How does a small protein hold on to a surface that is part grease and part polar? The target, a bacterial anti-sigma factor antagonist, offers a mostly helical site where leucines and isoleucines lie among serines, threonines and positively charged side chains. A partner must cover the nonpolar groups without stranding the polar ones away from water. Our binder is a 92-residue miniprotein that meets this site with its first two helices and the loop between them.

Target sequence: MKTKVLEKYNAVIIELKGDVMGGDDTKEFNQLLHKLIEEGKKNVVIDLGEVKFMNSSGLGMLISGLTTIKRENGSLKLANVTERIESLLIITKLITIFESYDSVDEAIKSFS

Starting binder: SRSMRILGNLFAELVEELIDRANDKLSQFVGENMGFLPALVRRIEKEKGRELNKAELLDVMSEFYMKKAEEKMPKESQKILRKVLEEIRRRQ

Modelled complex:
Amino acid sequence: MKTKVLEKYNAVIIELKGDVMGGDDTKEFNQLLHKLIEEGKKNVVIDLGEVKFMNSSGLGMLISGLTTIKRENGSLKLANVTERIESLLIITKLITIFESYDSVDEAIKSFS
Amino acid sequence: SRSMRILGNLFAELVEELIDRANDKLSQFVGENMGFLPALVRRIEKEKGRELNKAELLDVMSEFYMKKAEEKMPKESQKILRKVLEEIRRRQ
């Protein structure tokens, strides 16, 4: 998993690329979120547009991140959810837990 | 299938409760291990020759997660998970 961090307006965008399969990537992802919280940056968008594959460990990583951000009164939202990943969220019923948007800009607008 | 929809709903209740308790380690643990549940349930359903009902699905999910937690989680986390699963059962 490759990550790229951008800032746009009042949000931090975390772009994920490749396979999102948890493991050691979960440690790096959690450390990044804690750093952002320490900096007062609590509006987070996860851009999934370049994710090729996601398994249950990858879902565990996202759920952990949501838990962490929500504990600190922040928001974590998904953007560019592909049909394959959306199907995974629907089947697991995580679509009821995560806020997902067709684009990063739509997700950013939702932080009003 | 209907049993897979019910299983998904029970899983989402578990995740939501752990998020509400701000327990990021248990929420990660539950999420990362969920992939084994559909195959386990289908195997049991094949052996029984029928679909499991909600009470049976909750039993299978609870036993699966408690067994995994005994292997991987500290005792305090195991106690919290057991309490959460019992609360979900009471809500059914």
């Amino acid at each position: 998993m490759k990550t790229k961090v951008l800032e746009k307006y009042n949000a931090v965008i975390i772009e994920l690329k490749g396979d999102v399969m948890g493991g050691d990537d979960t440690k790096e992802f959690n450390q990044l979120l804690h750093k952002l919280i320490e900096e007062g940056k609590k509006n987070v968008v996860i851009d999934l547009g370049e994710v090729k594959f996601m398994n249950s460990s990858g879902l565990g990583m996202l759920i952990s991140g949501l838990t962490t951000i929500k504990r600190e009164n922040g928001s974590l939202k998904l953007a560019n959810v592909t049909e394959r990943i959306e199907s995974l969220l629907i089947i697991t019923k995580l679509i009821t837990i995560f806020e997902s948007y067709d684009s990063v800009d739509e997700a950013i607008k939702s932080f009003s | 299938s209907r049993s897979m929809r019910i299983l998904g709903n029970l899983f989402a209740e578990l995740v939501e409760e752990l998020i509400d308790r701000a327990n990021d380690k248990l929420s990660q643990f539950v999420g990362e291990n969920m992939g084994f549940l559909p195959a386990l349930v289908r195997r049991i359903e094949k052996e029984k020759g029928r679909e499991l009902n909600k009470a049976e699905l909750l039993d299978v999910m609870s036993e699966f997660y408690m067994k995994k937690a005994e292997e991987k989680m500290p005792k305090e986390s195991q106690k919290i998970l057991r309490k959460v699963l019992e609360e979900i059962r009471r809500r059914q």

Every structure here is predicted, and every effect comes from a computed assessment of the interface rather than a measurement. Each variant is built on the baseline, the best design so far, and compared with it.

## Variant 1: F11W and E32S

Binder F11, in helix 1, rests against target T92 and L94, while binder E32, in helix 2, touches target S57 and makes a backbone hydrogen bond to S56. What happens when F11W enlarges one and E32S shortens the other?

Result: The variant ranks far lower. W11 keeps its neighbours and adds target I63, while S32 keeps the hydrogen bond but loses target S57. Elsewhere, binder Q28 gains target G60 and binder I19 loses target L66. The larger ring may shift the helices, though either swap could be responsible.

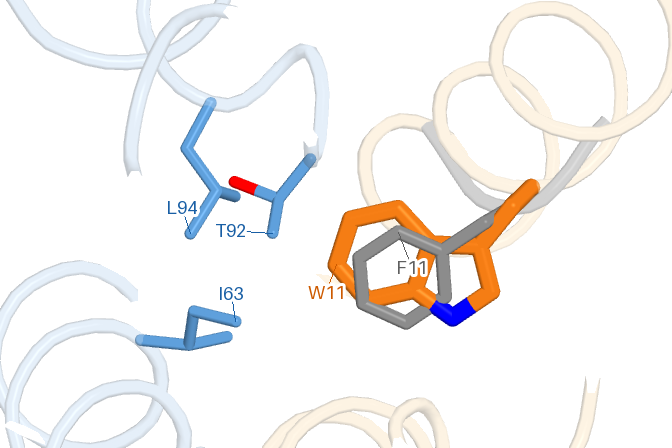
F11W beside target I63, T92 and L94, with the old side chain in gray, the new one in orange and target residues in blue. Throughout, dashed lines are the polar contacts of just the one model drawn; the description keeps to bonds found in a majority of the models.

## Variant 2: I19W and Q28S

In helix 1, binder I19 leans on target L66; in helix 2, binder Q28 meets target S64. How do a bulkier I19W and a smaller Q28S fare together?

Result: The pair is predicted to be strongly deleterious. The binder cannot be placed reliably, so crowding by tryptophan is only a guess.

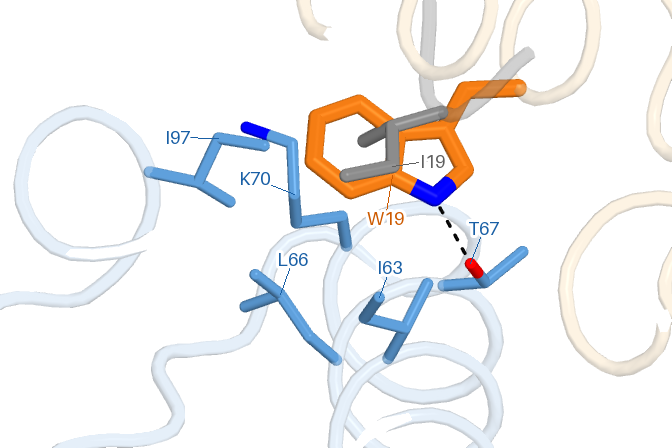
I19W with target I63, L66, T67, K70 and I97.

## Variant 3: F11A and L18F

F11A removes the ring lying on target T92 and L94, and L18F adds one where the binder's leucine only grazes target T67. What comes of moving an aromatic group along helix 1?

Result: This design ranks much lower, with no dependable docking arrangement. The new ring apparently cannot stand in for the old one, and may cause trouble itself.

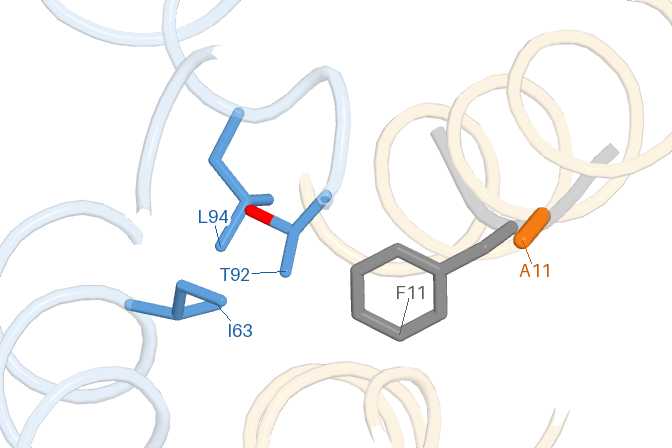
F11A with target I63, T92 and L94.

## Variant 4: Q28H

Binder Q28 sits against target S64. What does Q28H do by replacing a flexible amide with a polar ring?

Result: The swap is predicted to be neutral and is not kept. H28 touches target T26 and G60 as well as S64, while binder D24 loses its hydrogen bond to target T68. Touching more residues need not improve a design.

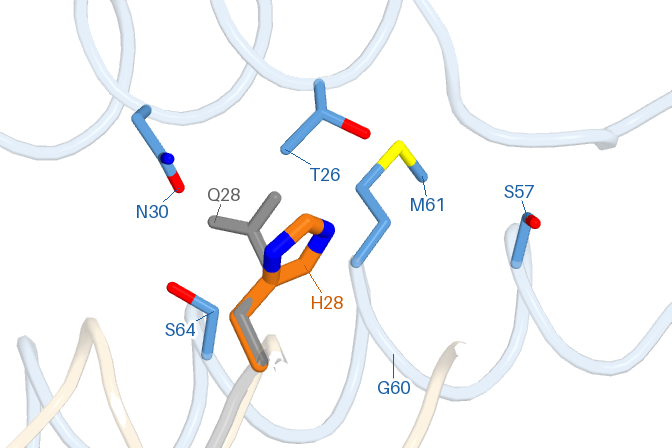
Q28H among target residues including T26, G60 and S64.

## Variant 5: E16R

Binder E16, in helix 1, lies against target I97. Does reversing its charge with E16R matter?

Result: The variant ranks higher, and E16R enters the baseline. Arginine still covers target I97 and hydrogen-bonds to T96, including its backbone; binder N9 also meets target K93. The likely advantage is a long nonpolar stem tipped with hydrogen-bond donors, which the glutamate side chain lacks.

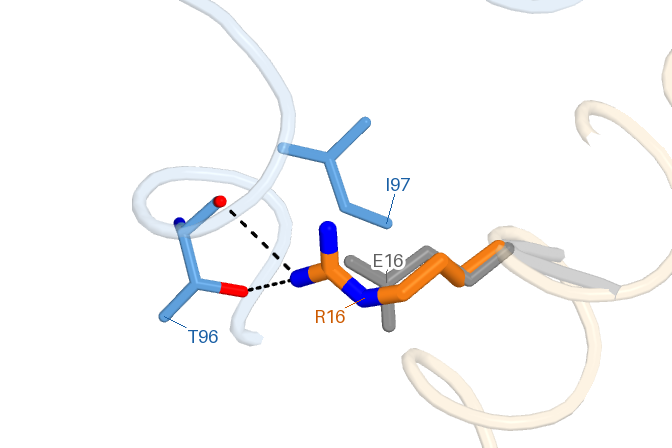
E16R with target T96 and I97.

## Variant 6: R5E

Early in helix 1, binder R5 only brushes target K93. What should we expect from R5E, a charge reversal at the rim?

Result: It is predicted to be beneficial and is carried forward. E5 also just brushes the lysine, and binder D24 loses its hydrogen bond to target T68, so direct contacts do not explain the gain. Charges act at a distance, however, and repulsion plausibly gives way to attraction.

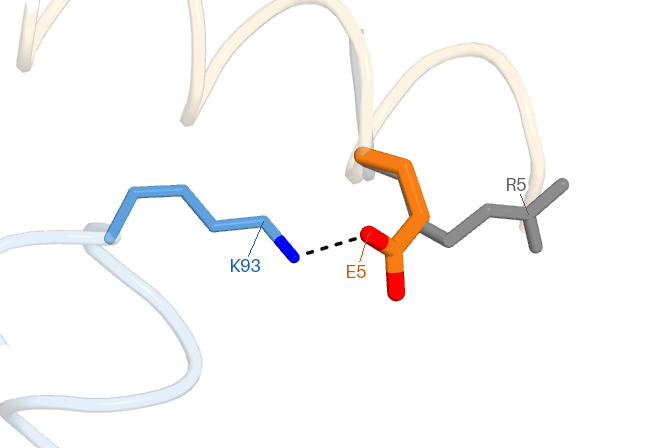
R5E with target K93.

## Variant 7: R16D

Binder R16 stretches over target I97. How does a short acid serve here, through R16D?

Result: The design falls far below the baseline. D16 hardly reaches target I97, although binder D24 regains its bond to target T68. Aspartate probably lacks both the length to cover the isoleucine and the donors to engage target T96.

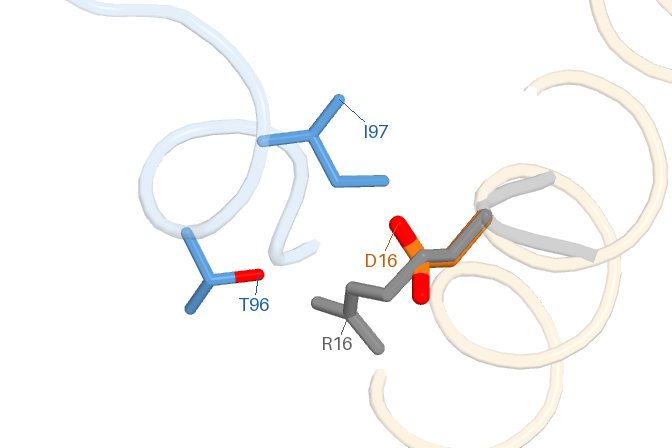
R16D with target T96 and I97.

## Variant 8: E5R and F11L

E5R restores arginine at the binder's glancing contact with target K93, and F11L replaces the ring on target T92 and L94 with a branched chain. Where does this combination rank?

Result: Far lower. L11 finds no stable contact, R5 stays peripheral, and binder N9 leaves target K93. New contacts from binder I19 and D24 to target I63 and T68, respectively, do not compensate. Lost packing and renewed repulsion may both contribute.

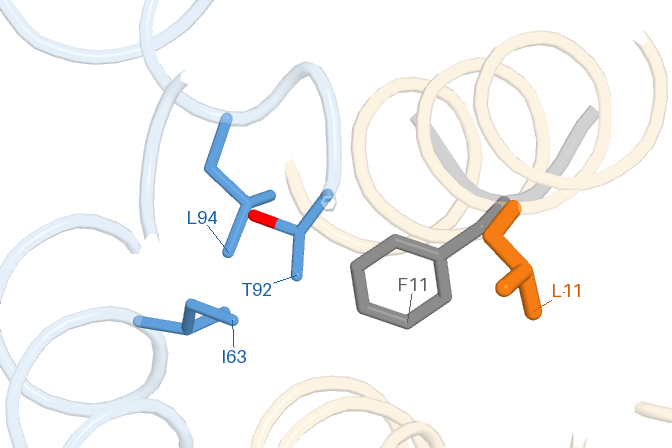
F11L with target I63, T92 and L94.

## Variant 9: F11M

Methionine is nonpolar and flexible. What happens when F11M alone replaces the binder's ring against target T92 and L94?

Result: The prediction is strongly deleterious. M11 makes no lasting contact, and binder N9 loses target K93, though binder M34 picks up target L94. This swap isolates position 11, and suggests that the ring's shape matters beyond its greasiness.

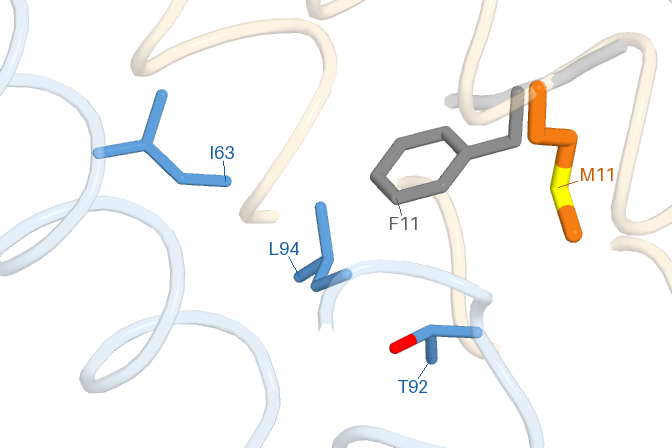
F11M with target I63, T92 and L94.

## Variant 10: R16F and A22Q

Binder R16 covers target I97, while A22, in the binder's loop, nestles against target R71 with a backbone hydrogen bond. What follows from an aromatic R16F and a longer, polar A22Q?

Result: The variant ranks much lower, and its position on the target is uncertain. Lost donors or a crowded loop could explain this, but there are no trustworthy contacts to decide.

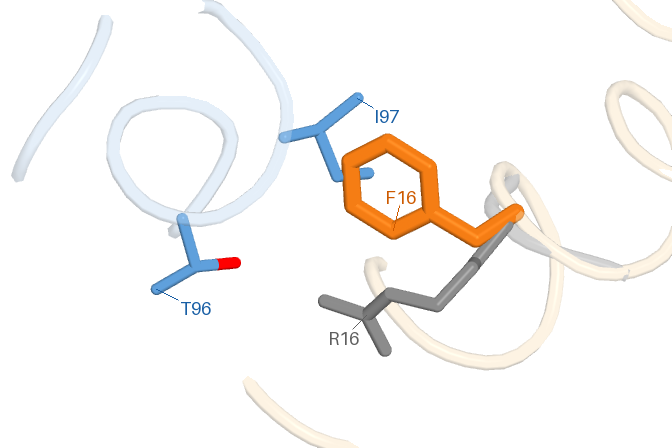
R16F with target T96 and I97, the variant superimposed on the earlier design's pose.

## Variant 11: G8E and A22W

Binder G8, in helix 1, skims target I91, T92 and K93, and binder A22 adjoins target R71. What if both small residues grow, through G8E and A22W?

Result: Together they are predicted to be highly deleterious, and no convincing complex emerges. One or both positions may lack room for a large side chain.

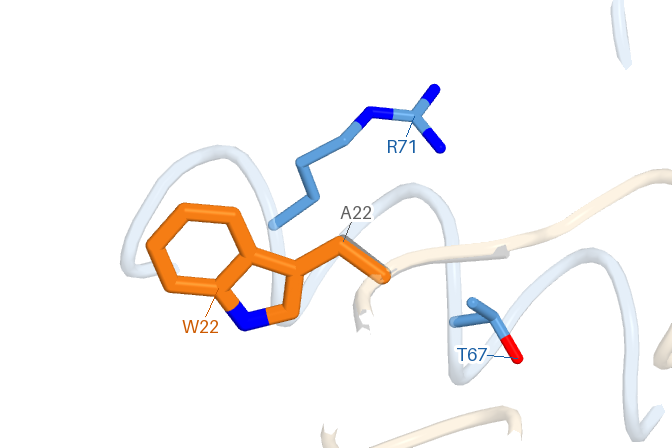
A22W with target T67 and R71.

## Variant 12: M34V and P38F

In helix 2, binder M34 touches target S56 and T92, while binder P38 has no consistent partner. How do a compact M34V and an aromatic P38F change things?

Result: The variant ranks far higher, and both swaps join the baseline. V34 retains target T92, and F38 reaches target I91. Binder G35 takes over the backbone hydrogen bond to target S56 from binder E32, which also draws back from target S57. Added nonpolar cover and the removal of a helix-straining proline may help, but neither swap can be credited alone.

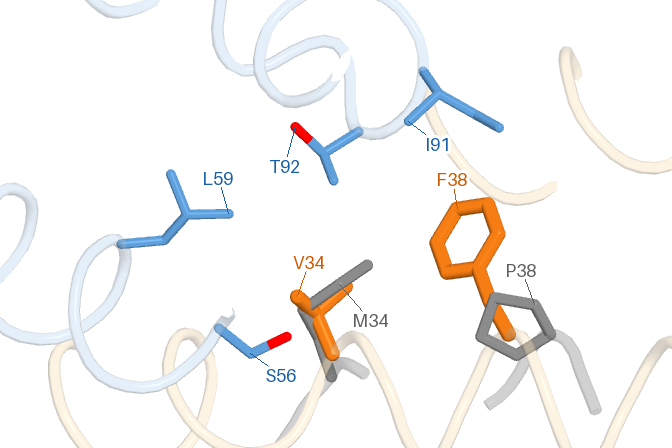
M34V and P38F with target S56, L59, I91 and T92.

## Variant 13: D24A and E32L

Binder D24, in helix 2, touches target T67 and forms a salt bridge with R71; binder E32 now only skirts target S56, S57 and G60. What is the effect of removing both charges with D24A and E32L?

Result: The ranking hardly moves, and the baseline stays. A24 keeps target T67 without the salt bridge, and L32 settles on target S57. Binder S27 gains target I63 as binder I19 loses target T67, so gains and losses may cancel.

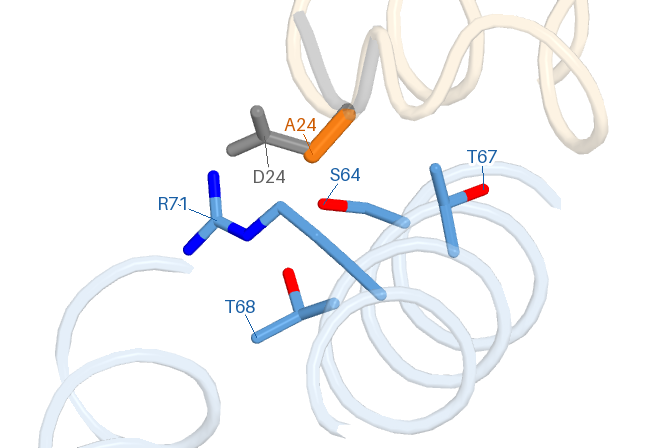
D24A with target S64, T67, T68 and R71.

## Variant 14: D24N

D24N preserves the size of the binder residue beside target T67 but removes the charge paired with target R71. How much does that charge count?

Result: The swap is predicted to be neutral and is left behind. N24 still touches target T67, but the salt bridge goes, along with the backbone bond from binder A22 to target R71. The bridge probably adds little, as is common for ion pairs exposed to water.

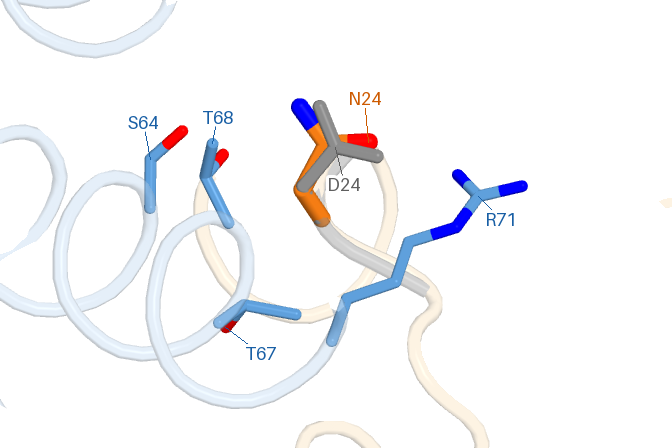
D24N with target S64, T67, T68 and R71.

## Variant 15: V15K and R42A

Binder V15, in helix 1, sits among target I63, L94 and I97, and binder R42, in helix 2, lightly touches target I91. What happens when V15K adds a charge and R42A removes one?

Result: The design ranks far lower and has no reliable placement. Burying lysine among nonpolar side chains is the likelier cause, though R42A is not tested separately.

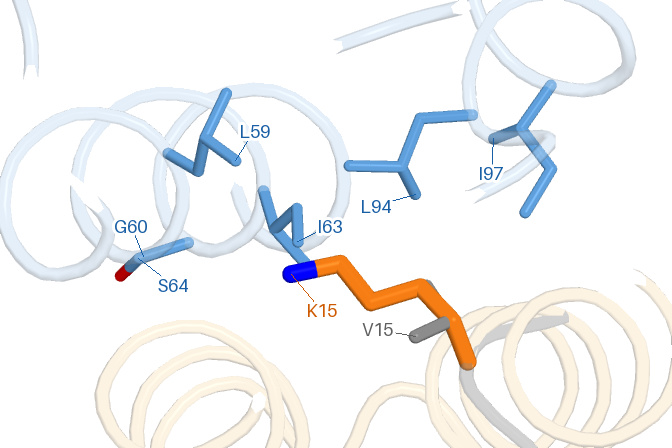
V15K among target residues including I63, L94 and I97, the variant superimposed on the earlier design's pose.

## Variant 16: R16H and S27T

Binder R16 hydrogen-bonds to target T96 and covers I97, while binder S27, in helix 2, hydrogen-bonds to target T67. How do R16H and S27T, both still polar, compare?

Result: They are predicted to be strongly deleterious. H16 keeps target I97 but loses T96; T27 keeps its bond and presses on target I63 and T67. Binder I19 loses target L66 and T67, even as helix 2 gains contacts with target S57 and S64. Histidine may be too short, or threonine's methyl group may displace neighbouring packing.

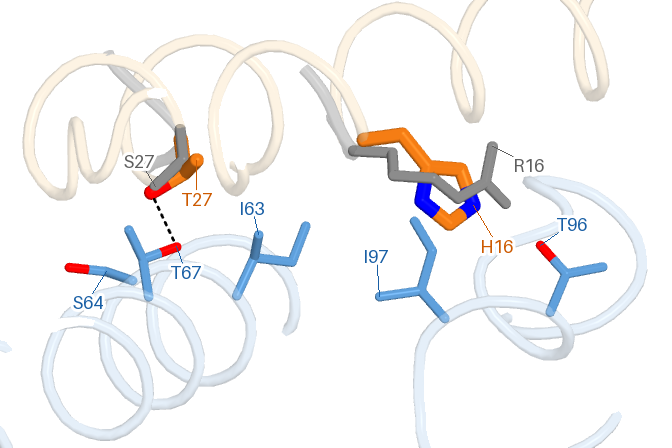
S27T and R16H with target I63, S64, T67, T96 and I97.

## Variant 17: F11L and A12S

Binder F11 lies on target T92 and L94, and its neighbour A12 on target K93. What do we get by pairing F11L with the added hydroxyl of A12S?

Result: A much lower ranking. S12 holds on to target K93, but L11 loses target L94 and scarcely reaches T92, which binder F38 now contacts. Given the other swaps at position 11, the missing ring is the probable cause.

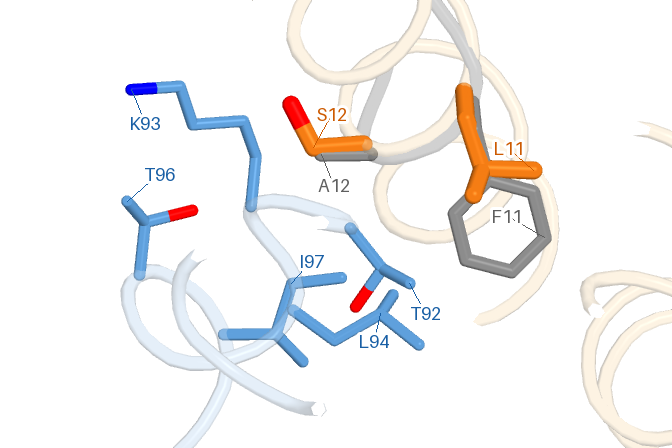
A12S and F11L among target residues including T92, K93 and L94.

## Variant 18: N23H

In the binder's loop, N23 makes only faint contact with target T67. Does N23H make a difference?

Result: The variant ranks about level with the baseline, which is retained. H23 remains marginal, and binder D24 gains a hydrogen bond to target T68. Position 23 seems too peripheral for this swap to matter.

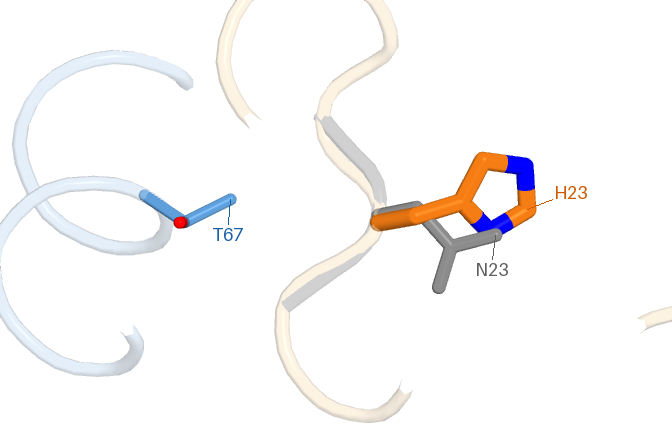
N23H with target T67.

## Variant 19: D24P and S27A

Binder D24 touches target T67 and pairs with R71, and binder S27 hydrogen-bonds to target T67. What if D24P and S27A remove both polar groups?

Result: The pair is predicted to be neutral and is not adopted. P24 fits against target S64, T67 and R71, A27 grazes target I63 and T67, and binder A22 loses its backbone bond to target R71. Proline is often tolerated at the start of a helix, and its packing may offset the lost bonds.

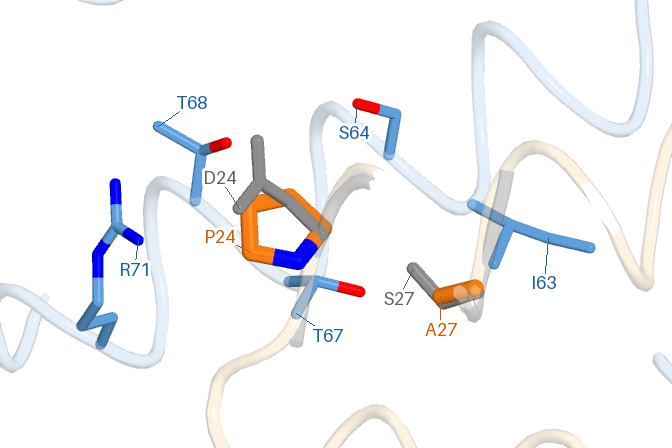
D24P and S27A with target I63, S64, T67, T68 and R71.

## What the target asks of a binder

The best design is variant 12, which carries R5E, E16R, M34V and P38F. It ranks far higher than the start, and its interface is predicted with confidence.

Final binder: SRSMEILGNLFAELVRELIDRANDKLSQFVGENVGFLFALVRRIEKEKGRELNKAELLDVMSEFYMKKAEEKMPKESQKILRKVLEEIRRRQ

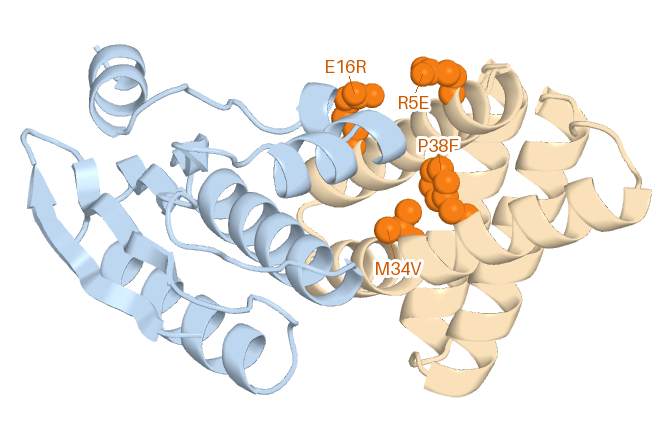
The whole final complex, with the target in pale blue, the binder in pale orange and the side chains that differ from the start as orange spheres.

The predictions favor a nonpolar core on helix 1: phenylalanine at 11 against target T92 and L94, valine at 15 among target I63, L94 and I97, and isoleucine at 19 on target L66 and T67. The evidence is firmest for F11, since positions 15 and 19 change only alongside other swaps. Beside this core, they favor a long hydrogen-bond donor at 16, where arginine reaches target T96, and an acid at 5, which forms a salt bridge with target K93 in the final model.

On helix 2, the favored pair is a compact V34 and an aromatic F38, covering target T92 and I91, with the backbone of binder G35 bonded to target S56. Binder positions 23, 24 and 28 tolerate some change without predicted gain.

The predictions argue against replacing F11 or putting an acid at 16. More tentatively, because the evidence comes from paired swaps, they also argue against a charge at 15, a ring at 16, and much larger side chains at 8, 19 or 22.